User: My target is a signal transducing protein from Flavobacteriia, or possibly one domain of it, and my binder is an antibody Fv.

Target: MKKEHENLKFVTLETFSNLWTAEVVKNRLMEEGIRAHIANPYVNYSFGPTVLEGFRLQVEQDQFLKALNIYKNTLQD

Starting design: VH: QVQLQESGAGLVKPSETLSLTCGVAGGILPGFWYSWIRQPPGKGLEWIGEIDEDGTTNYNPSLKSRVTISVDTSKSQFSLKLSSVTAADTAVYYCARTLHTYYSDGLVLYWGQGTLVTVSS VL: DIQMTQSPSILSASVGDRVTITCRASQSISKNLAWYQQKPGKAPTLVIYDTSDKMSGVPSRFSGTESGTEFTLTISSLQPDDFATYYCQQTYSYPLTFGQGTKLEIK

Which site does the antibody recognize?

Reply: The site centers on a helical stretch of the target from Gln61 to Asn73, with strand residues Val11 and Thr12 and the N-terminal loop alongside. All structures and outcomes here are computed by a structure prediction model, and none is measured in an experiment. HC and LC mark the antibody's heavy and light chains, each numbered sequentially rather than by an antibody scheme.

HC Leu99 and HC Leu109 rest against target Phe64 and Leu65. HC Phe32 covers target Val11 and Phe64, while HC Leu107, LC Tyr49 and LC Met55 gather around target Leu65. Polar contacts from CDR-H3 and CDR-L2 border this hydrophobic patch.

User: What does HC V108L do?

Reply: The design ranks about level with the start, which remains the working design. Neither valine nor leucine at this CDR-H3 position keeps a lasting contact with the target. Elsewhere, HC Tyr103 and LC Ser56 lose their hydrogen bonds to target Lys2 and Asn73, respectively, and HC Leu107 comes off target Leu65, all at no evident cost.

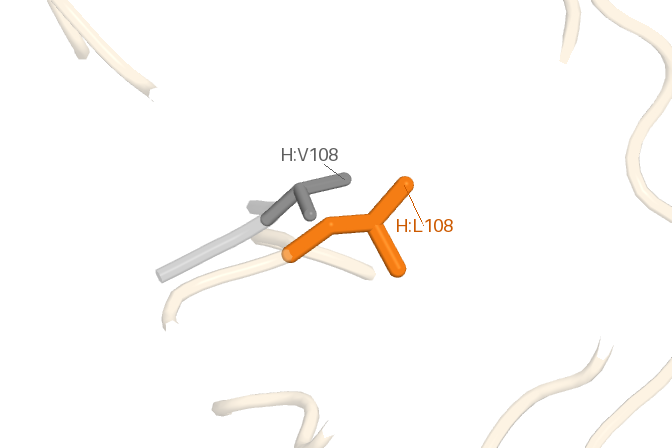
HC V108L, with the old side chain gray and the new one orange; target residues, blue in close-ups, are too distant to appear here. The close-ups each come from a single predicted structure, whose polar contacts are dashed; a bond that most other predictions lack is treated as absent in the text.

User: How about LC S93M?

Reply: It is computed to be neutral and is not kept. This CDR-L3 serine has no consistent partner on the target, so there is little to lose. The model cannot place the methionine reliably, which leaves no evidence that its extra reach finds anything.

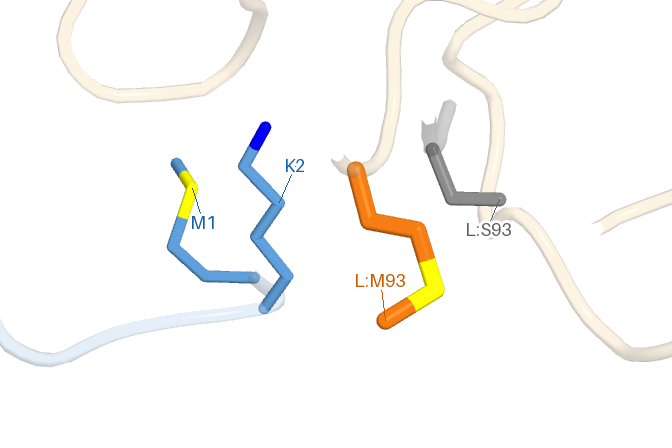
LC S93M, shown with target Met1 and Lys2.

User: What happens with LC Y49R?

Reply: By the model, this design is less likely to bind, so the tyrosine stays. Although it belongs to the framework, LC Tyr49 lies against target Leu65. The arginine's placement is uncertain, but a flexible, charged side chain is plausibly a poorer cover for a leucine than an aromatic ring is.

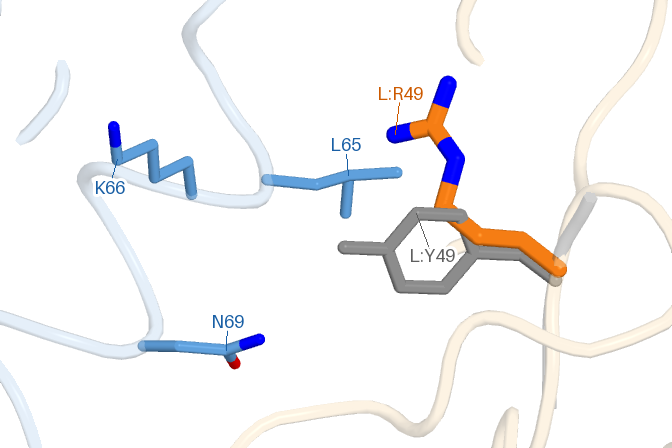
LC Y49R laid onto the earlier design's pose, with target Leu65, Lys66 and Asn69.

User: And HC G31M together with HC L109W?

Reply: The pair is expected to hurt and is dropped. HC Gly31 in CDR-H1 only grazes target Lys9, Val11 and Gln61, whereas HC Leu109 in CDR-H3 sits on target Phe64 and Leu65. Neither replacement has a dependable modelled position. Both add considerable bulk, so crowding is a reasonable guess, but the blame cannot be assigned to either mutation alone.

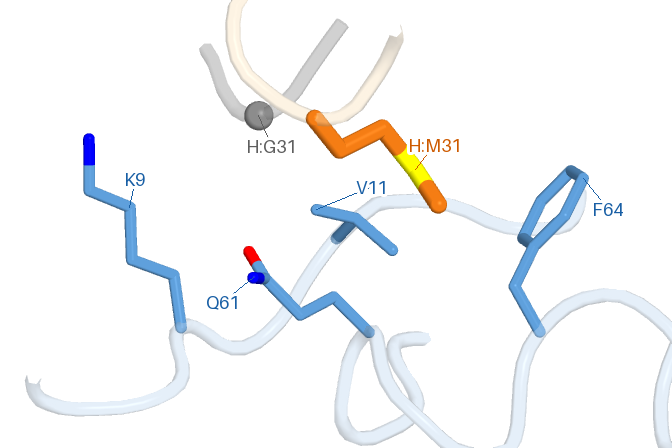
HC G31M, shown with target Lys9, Val11, Gln61 and Phe64.

User: What about HC F32P with LC S93N?

Reply: That design ranks lower, and the start is still the working design. Proline removes the CDR-H1 ring that covers target Val11 and Phe64, and it also restricts the backbone. LC Ser93 has no regular contact to give up. That makes the proline the likelier cause, though the mutations are not separated and neither new residue can be located with confidence.

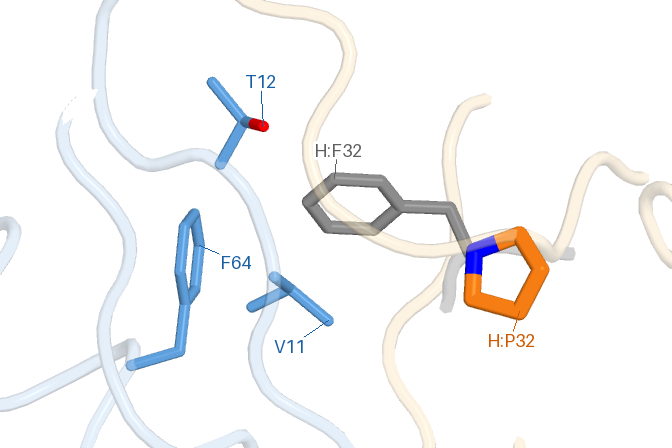
HC F32P, shown with target Val11, Thr12 and Phe64.

User: How does HC W33Y fare?

Reply: It ranks about the same and is left out. Unlike its CDR-H1 neighbor HC Phe32, the tryptophan has no persistent contact with the target. Where the tyrosine settles is unclear, but the smaller aromatic appears to be tolerated.

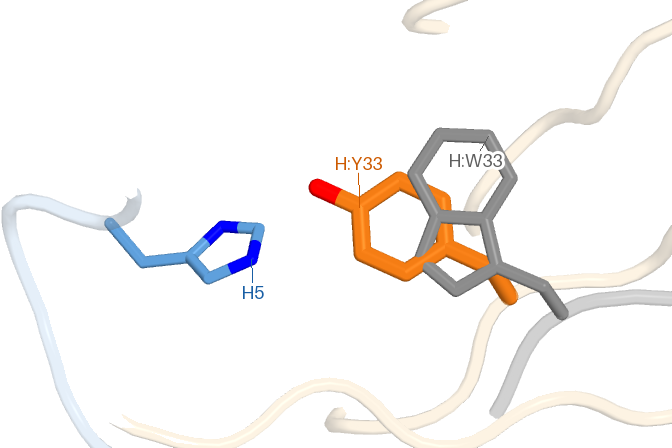
HC W33Y, shown with target His5.

User: What does HC L107D do?

Reply: It is expected neither to help nor to hurt, so the leucine stays. This CDR-H3 leucine leans on target Leu65, which the aspartate only brushes. Since a charge can replace that hydrophobic contact without a clear penalty, the position probably lies at the forgiving rim of the patch.

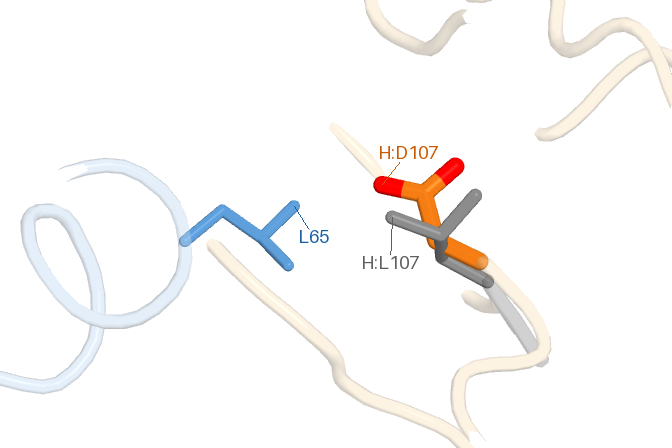
HC L107D, shown with target Leu65.

User: And LC K54Y?

Reply: The ranking hardly moves, and the mutation is not adopted. This CDR-L2 position hydrogen bonds to target Asn69 through its backbone, which tyrosine does just as lysine does. The salt bridge between HC Asp105 and target Lys3 disappears, suggesting that the design depends little on it.

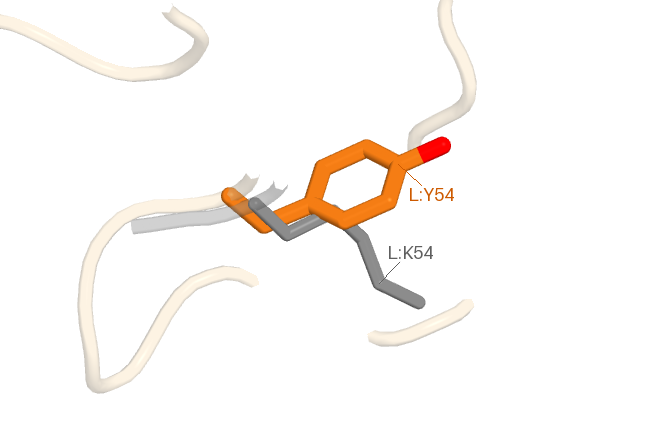
LC K54Y, with no target residue near enough to draw.

User: What about LC Y92L?

Reply: By the model, it is about as likely to bind, and the working design is unchanged. The CDR-L3 tyrosine lies along target Lys2, while leucine holds no stable contact. HC Leu107 also loses its packing against target Leu65. Both contacts appear dispensable.

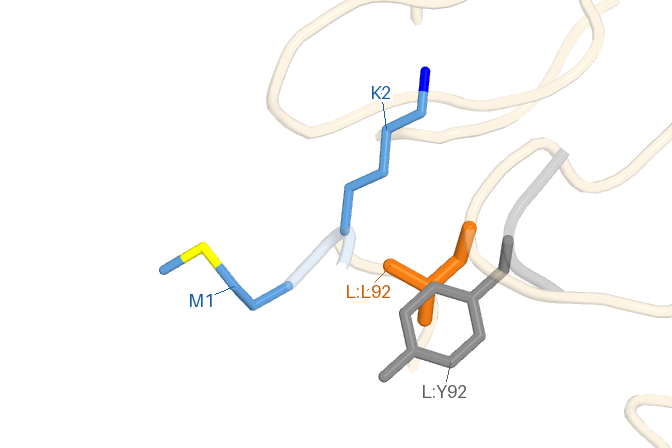
LC Y92L, shown with target Met1 and Lys2.

User: What comes of HC H100N with HC L107I?

Reply: This design ranks higher and becomes the working design, with both CDR-H3 mutations carried forward. HC Asn100 keeps the histidine's backbone hydrogen bond to target Gln61, and HC Ile107 meets target Leu65 as the leucine does. The HC Asp105 salt bridge to target Lys3 is lost. These contacts do not explain the gain, and neither mutation can be credited alone.

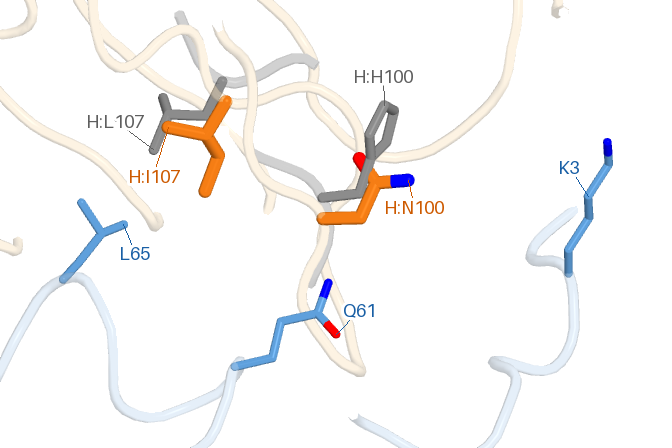
HC H100N and HC L107I, shown with target Lys3, Gln61 and Leu65.

User: How does LC S56H do on that design?

Reply: It is computed to make little difference, so serine stays. The CDR-L2 serine already has a backbone hydrogen bond to target Asn69, a hydrogen bond to target Asn73, and packing against target Asn69 and Lys72. Histidine preserves these and extends the packing to target Asn73 and Gln76. Covering more of this polar surface seems to add little.

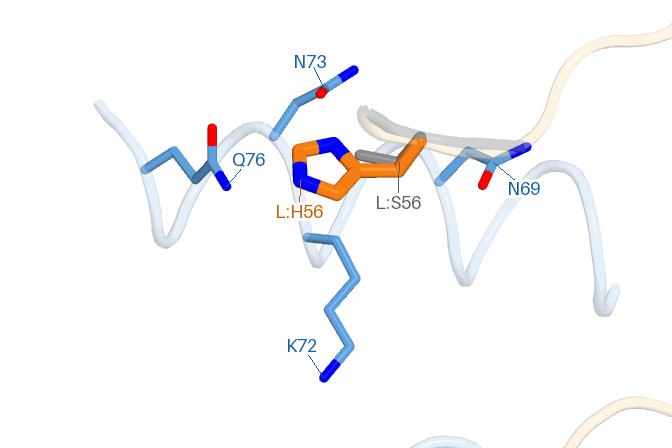
LC S56H, shown with target Asn69, Lys72, Asn73 and Gln76.

User: What about HC L109F?

Reply: It is computed to be favorable and joins the working design. Leucine contacts target Phe64 and Leu65, and phenylalanine keeps both while also reaching target Leu68, a turn further along the helix. HC Gly31 gains a backbone hydrogen bond to target Gln61 as well.

The ring probably fills out the hydrophobic patch better. That does not mean larger is always better, since the design with tryptophan here ranks lower, although it also carries HC G31M.

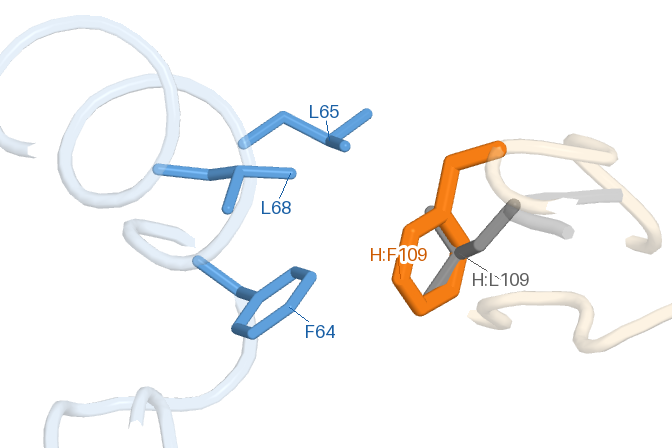
HC L109F, shown with target Phe64, Leu65 and Leu68.

User: And HC L99G with HC N100S?

Reply: The model makes this design far less likely to bind, and both mutations are discarded. Glycine removes the CDR-H3 side chain that rests on target Phe64 and Leu65, which could leave a cavity and loosen the loop. HC Asn100 bonds to target Gln61 through its backbone, something serine could in principle retain. The glycine is therefore the main suspect, but neither new residue is reliably placed and their effects are not separated.

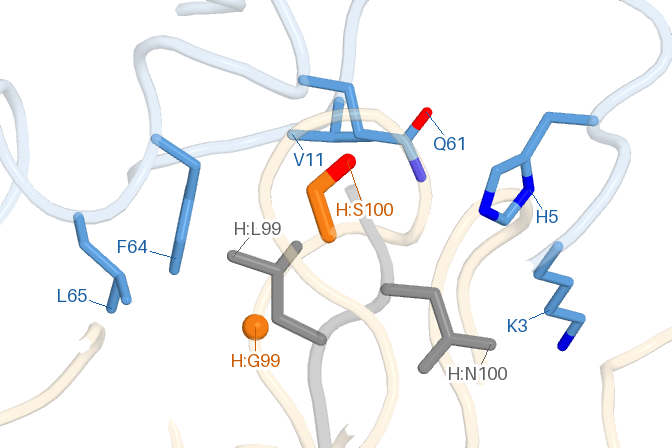
HC L99G and HC N100S laid onto the earlier design's pose, with target residues including Gln61, Phe64 and Leu65.

User: What does HC F32Y do?

Reply: It is computed to be unfavorable, so phenylalanine stays. Tyrosine keeps the packing against target Val11 and Phe64 and adds a hydrogen bond to the backbone of target Thr12. HC Tyr102 also gains packing against target Lys3 and a hydrogen bond to its backbone. The contacts do not account for the drop. One possibility is that taking the hydroxyl out of water costs more than its new bond returns.

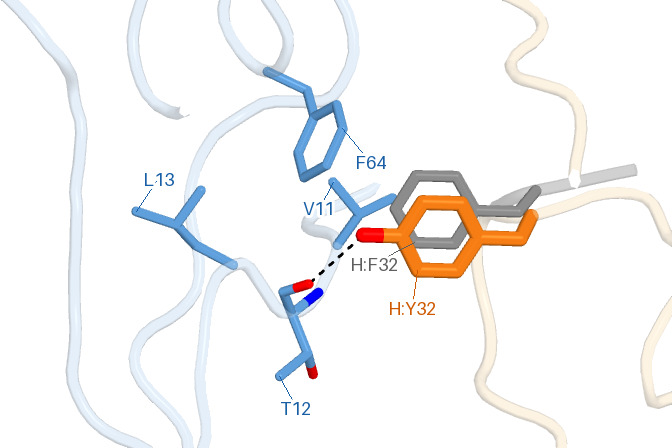
HC F32Y, shown with target Val11, Thr12, Leu13 and Phe64.

User: How about HC L29N?

Reply: It ranks alongside the working design and is not taken up. In the working design, this CDR-H1 leucine only skims target Thr12 and Arg56, and asparagine makes no sustained contact. So light a touch probably contributes little.

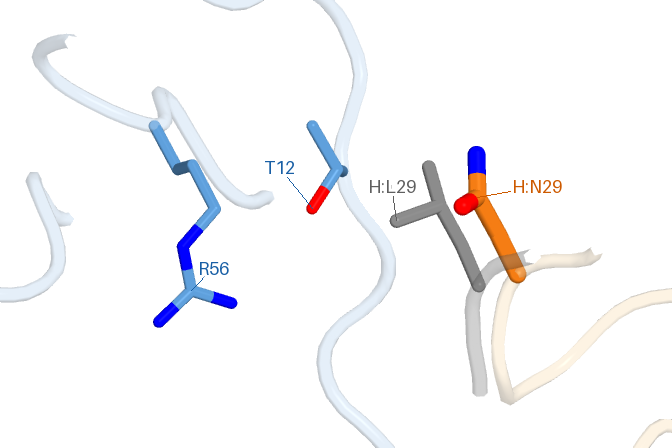
HC L29N, shown with target Thr12 and Arg56.

User: What happens with HC L99I?

Reply: This mutation is expected to help and is carried forward. Isoleucine keeps the leucine's contacts with target Phe64 and Leu65 and also presses against target Gln61. Meanwhile, HC Gly31 loses its backbone hydrogen bond to target Gln61, and LC Met55 comes away from target Leu65. The two side chains are the same size, so the gain likely reflects shape, with branching nearer the backbone suiting this spot.

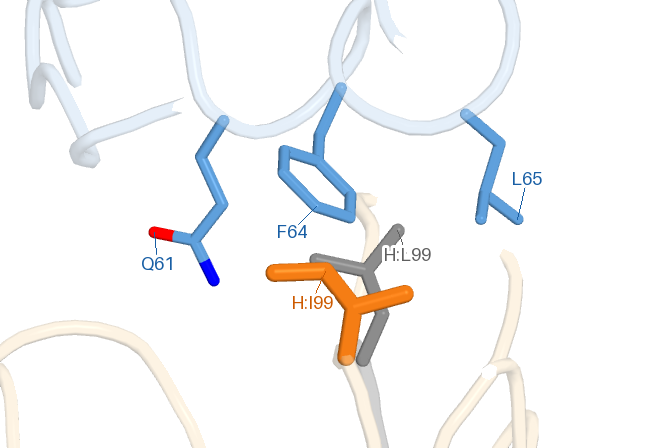
HC L99I, shown with target Gln61, Phe64 and Leu65.

User: And HC Y102S?

Reply: By the model, the design is more likely to bind, and it becomes the working design. The CDR-H3 tyrosine lies against target Glu4 and His5 and makes a backbone hydrogen bond to target Asp62. Serine gives up that packing, keeps the backbone bond and adds a side-chain hydrogen bond to the same aspartate. A short hydroxyl side chain and a backbone amide can hold a carboxylate together, which may be worth more than a ring resting on the N-terminal loop.

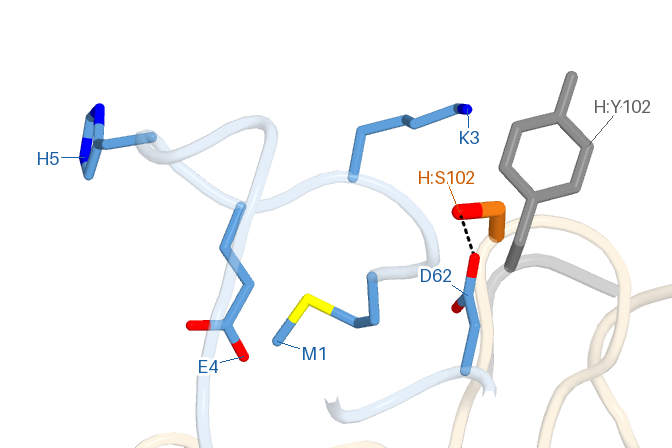
HC Y102S, shown with target Met1, Lys3, Glu4, His5 and Asp62.

User: What does HC Y34E do?

Reply: It leaves the ranking about where it is, and tyrosine stays. Neither residue at this CDR-H1 position engages the target consistently. HC Tyr110 loses its packing against target Lys72, with no apparent consequence.

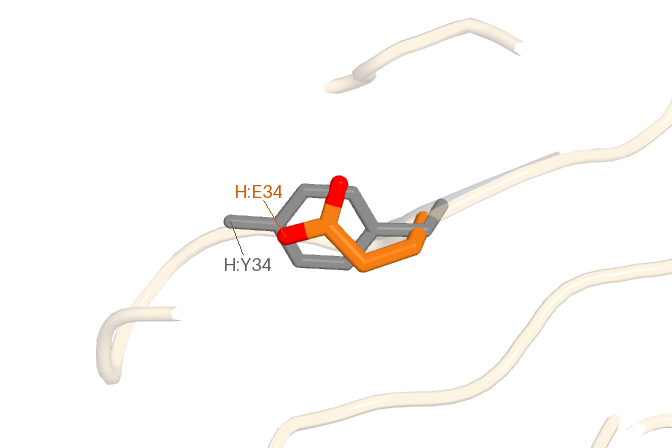
HC Y34E, with no target residue near enough to draw.

User: Which design is best overall?

Reply: The best carries HC L99I, H100N, Y102S, L107I and L109F, all in CDR-H3, with the LC unchanged. It ranks far higher than the start, though confidence in its predicted interface is only moderate.

Final design: VH: QVQLQESGAGLVKPSETLSLTCGVAGGILPGFWYSWIRQPPGKGLEWIGEIDEDGTTNYNPSLKSRVTISVDTSKSQFSLKLSSVTAADTAVYYCARTINTSYSDGIVFYWGQGTLVTVSS VL: DIQMTQSPSILSASVGDRVTITCRASQSISKNLAWYQQKPGKAPTLVIYDTSDKMSGVPSRFSGTESGTEFTLTISSLQPDDFATYYCQQTYSYPLTFGQGTKLEIK

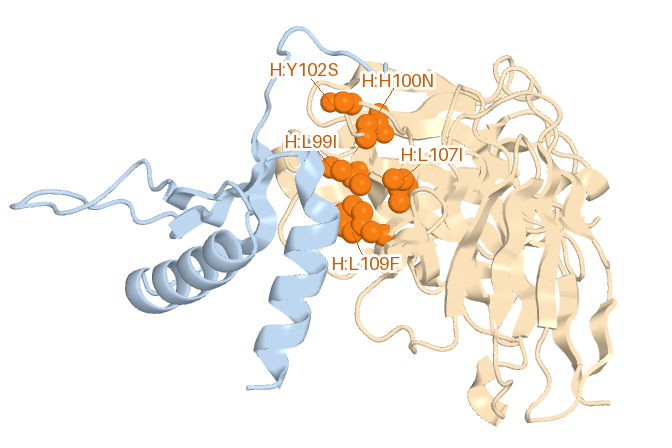
The whole final complex, with the target pale blue, the binder pale orange and the side chains that differ from the start as orange spheres.

User: So what does this target want from a binder?

Reply: The predictions favor closely fitted hydrophobic cover for target Phe64, Leu65 and Leu68. That means isoleucine at HC 99 and phenylalanine at HC 109, supported by HC Phe32 on target Val11 and Phe64, and by LC Tyr49 on target Leu65. Beside that patch, they favor a small hydrogen bond donor, serine, at HC 102 for target Asp62. HC Asn100 and HC Ile107 are favored as a pair. CDR-L2 supplies hydrogen bonds to target Asn69 and Asn73, with no predicted benefit from the ring side chains tried at LC 54 and 56.

The predictions argue against arginine at LC 49 and an added hydroxyl at HC 32. Glycine at HC 99, proline at HC 32 and the combined bulk of HC Met31 and HC Trp109 also look risky, though that evidence comes from paired mutations. Single mutations at positions with little target contact change little, and extra contacts alone do not guarantee a higher rank.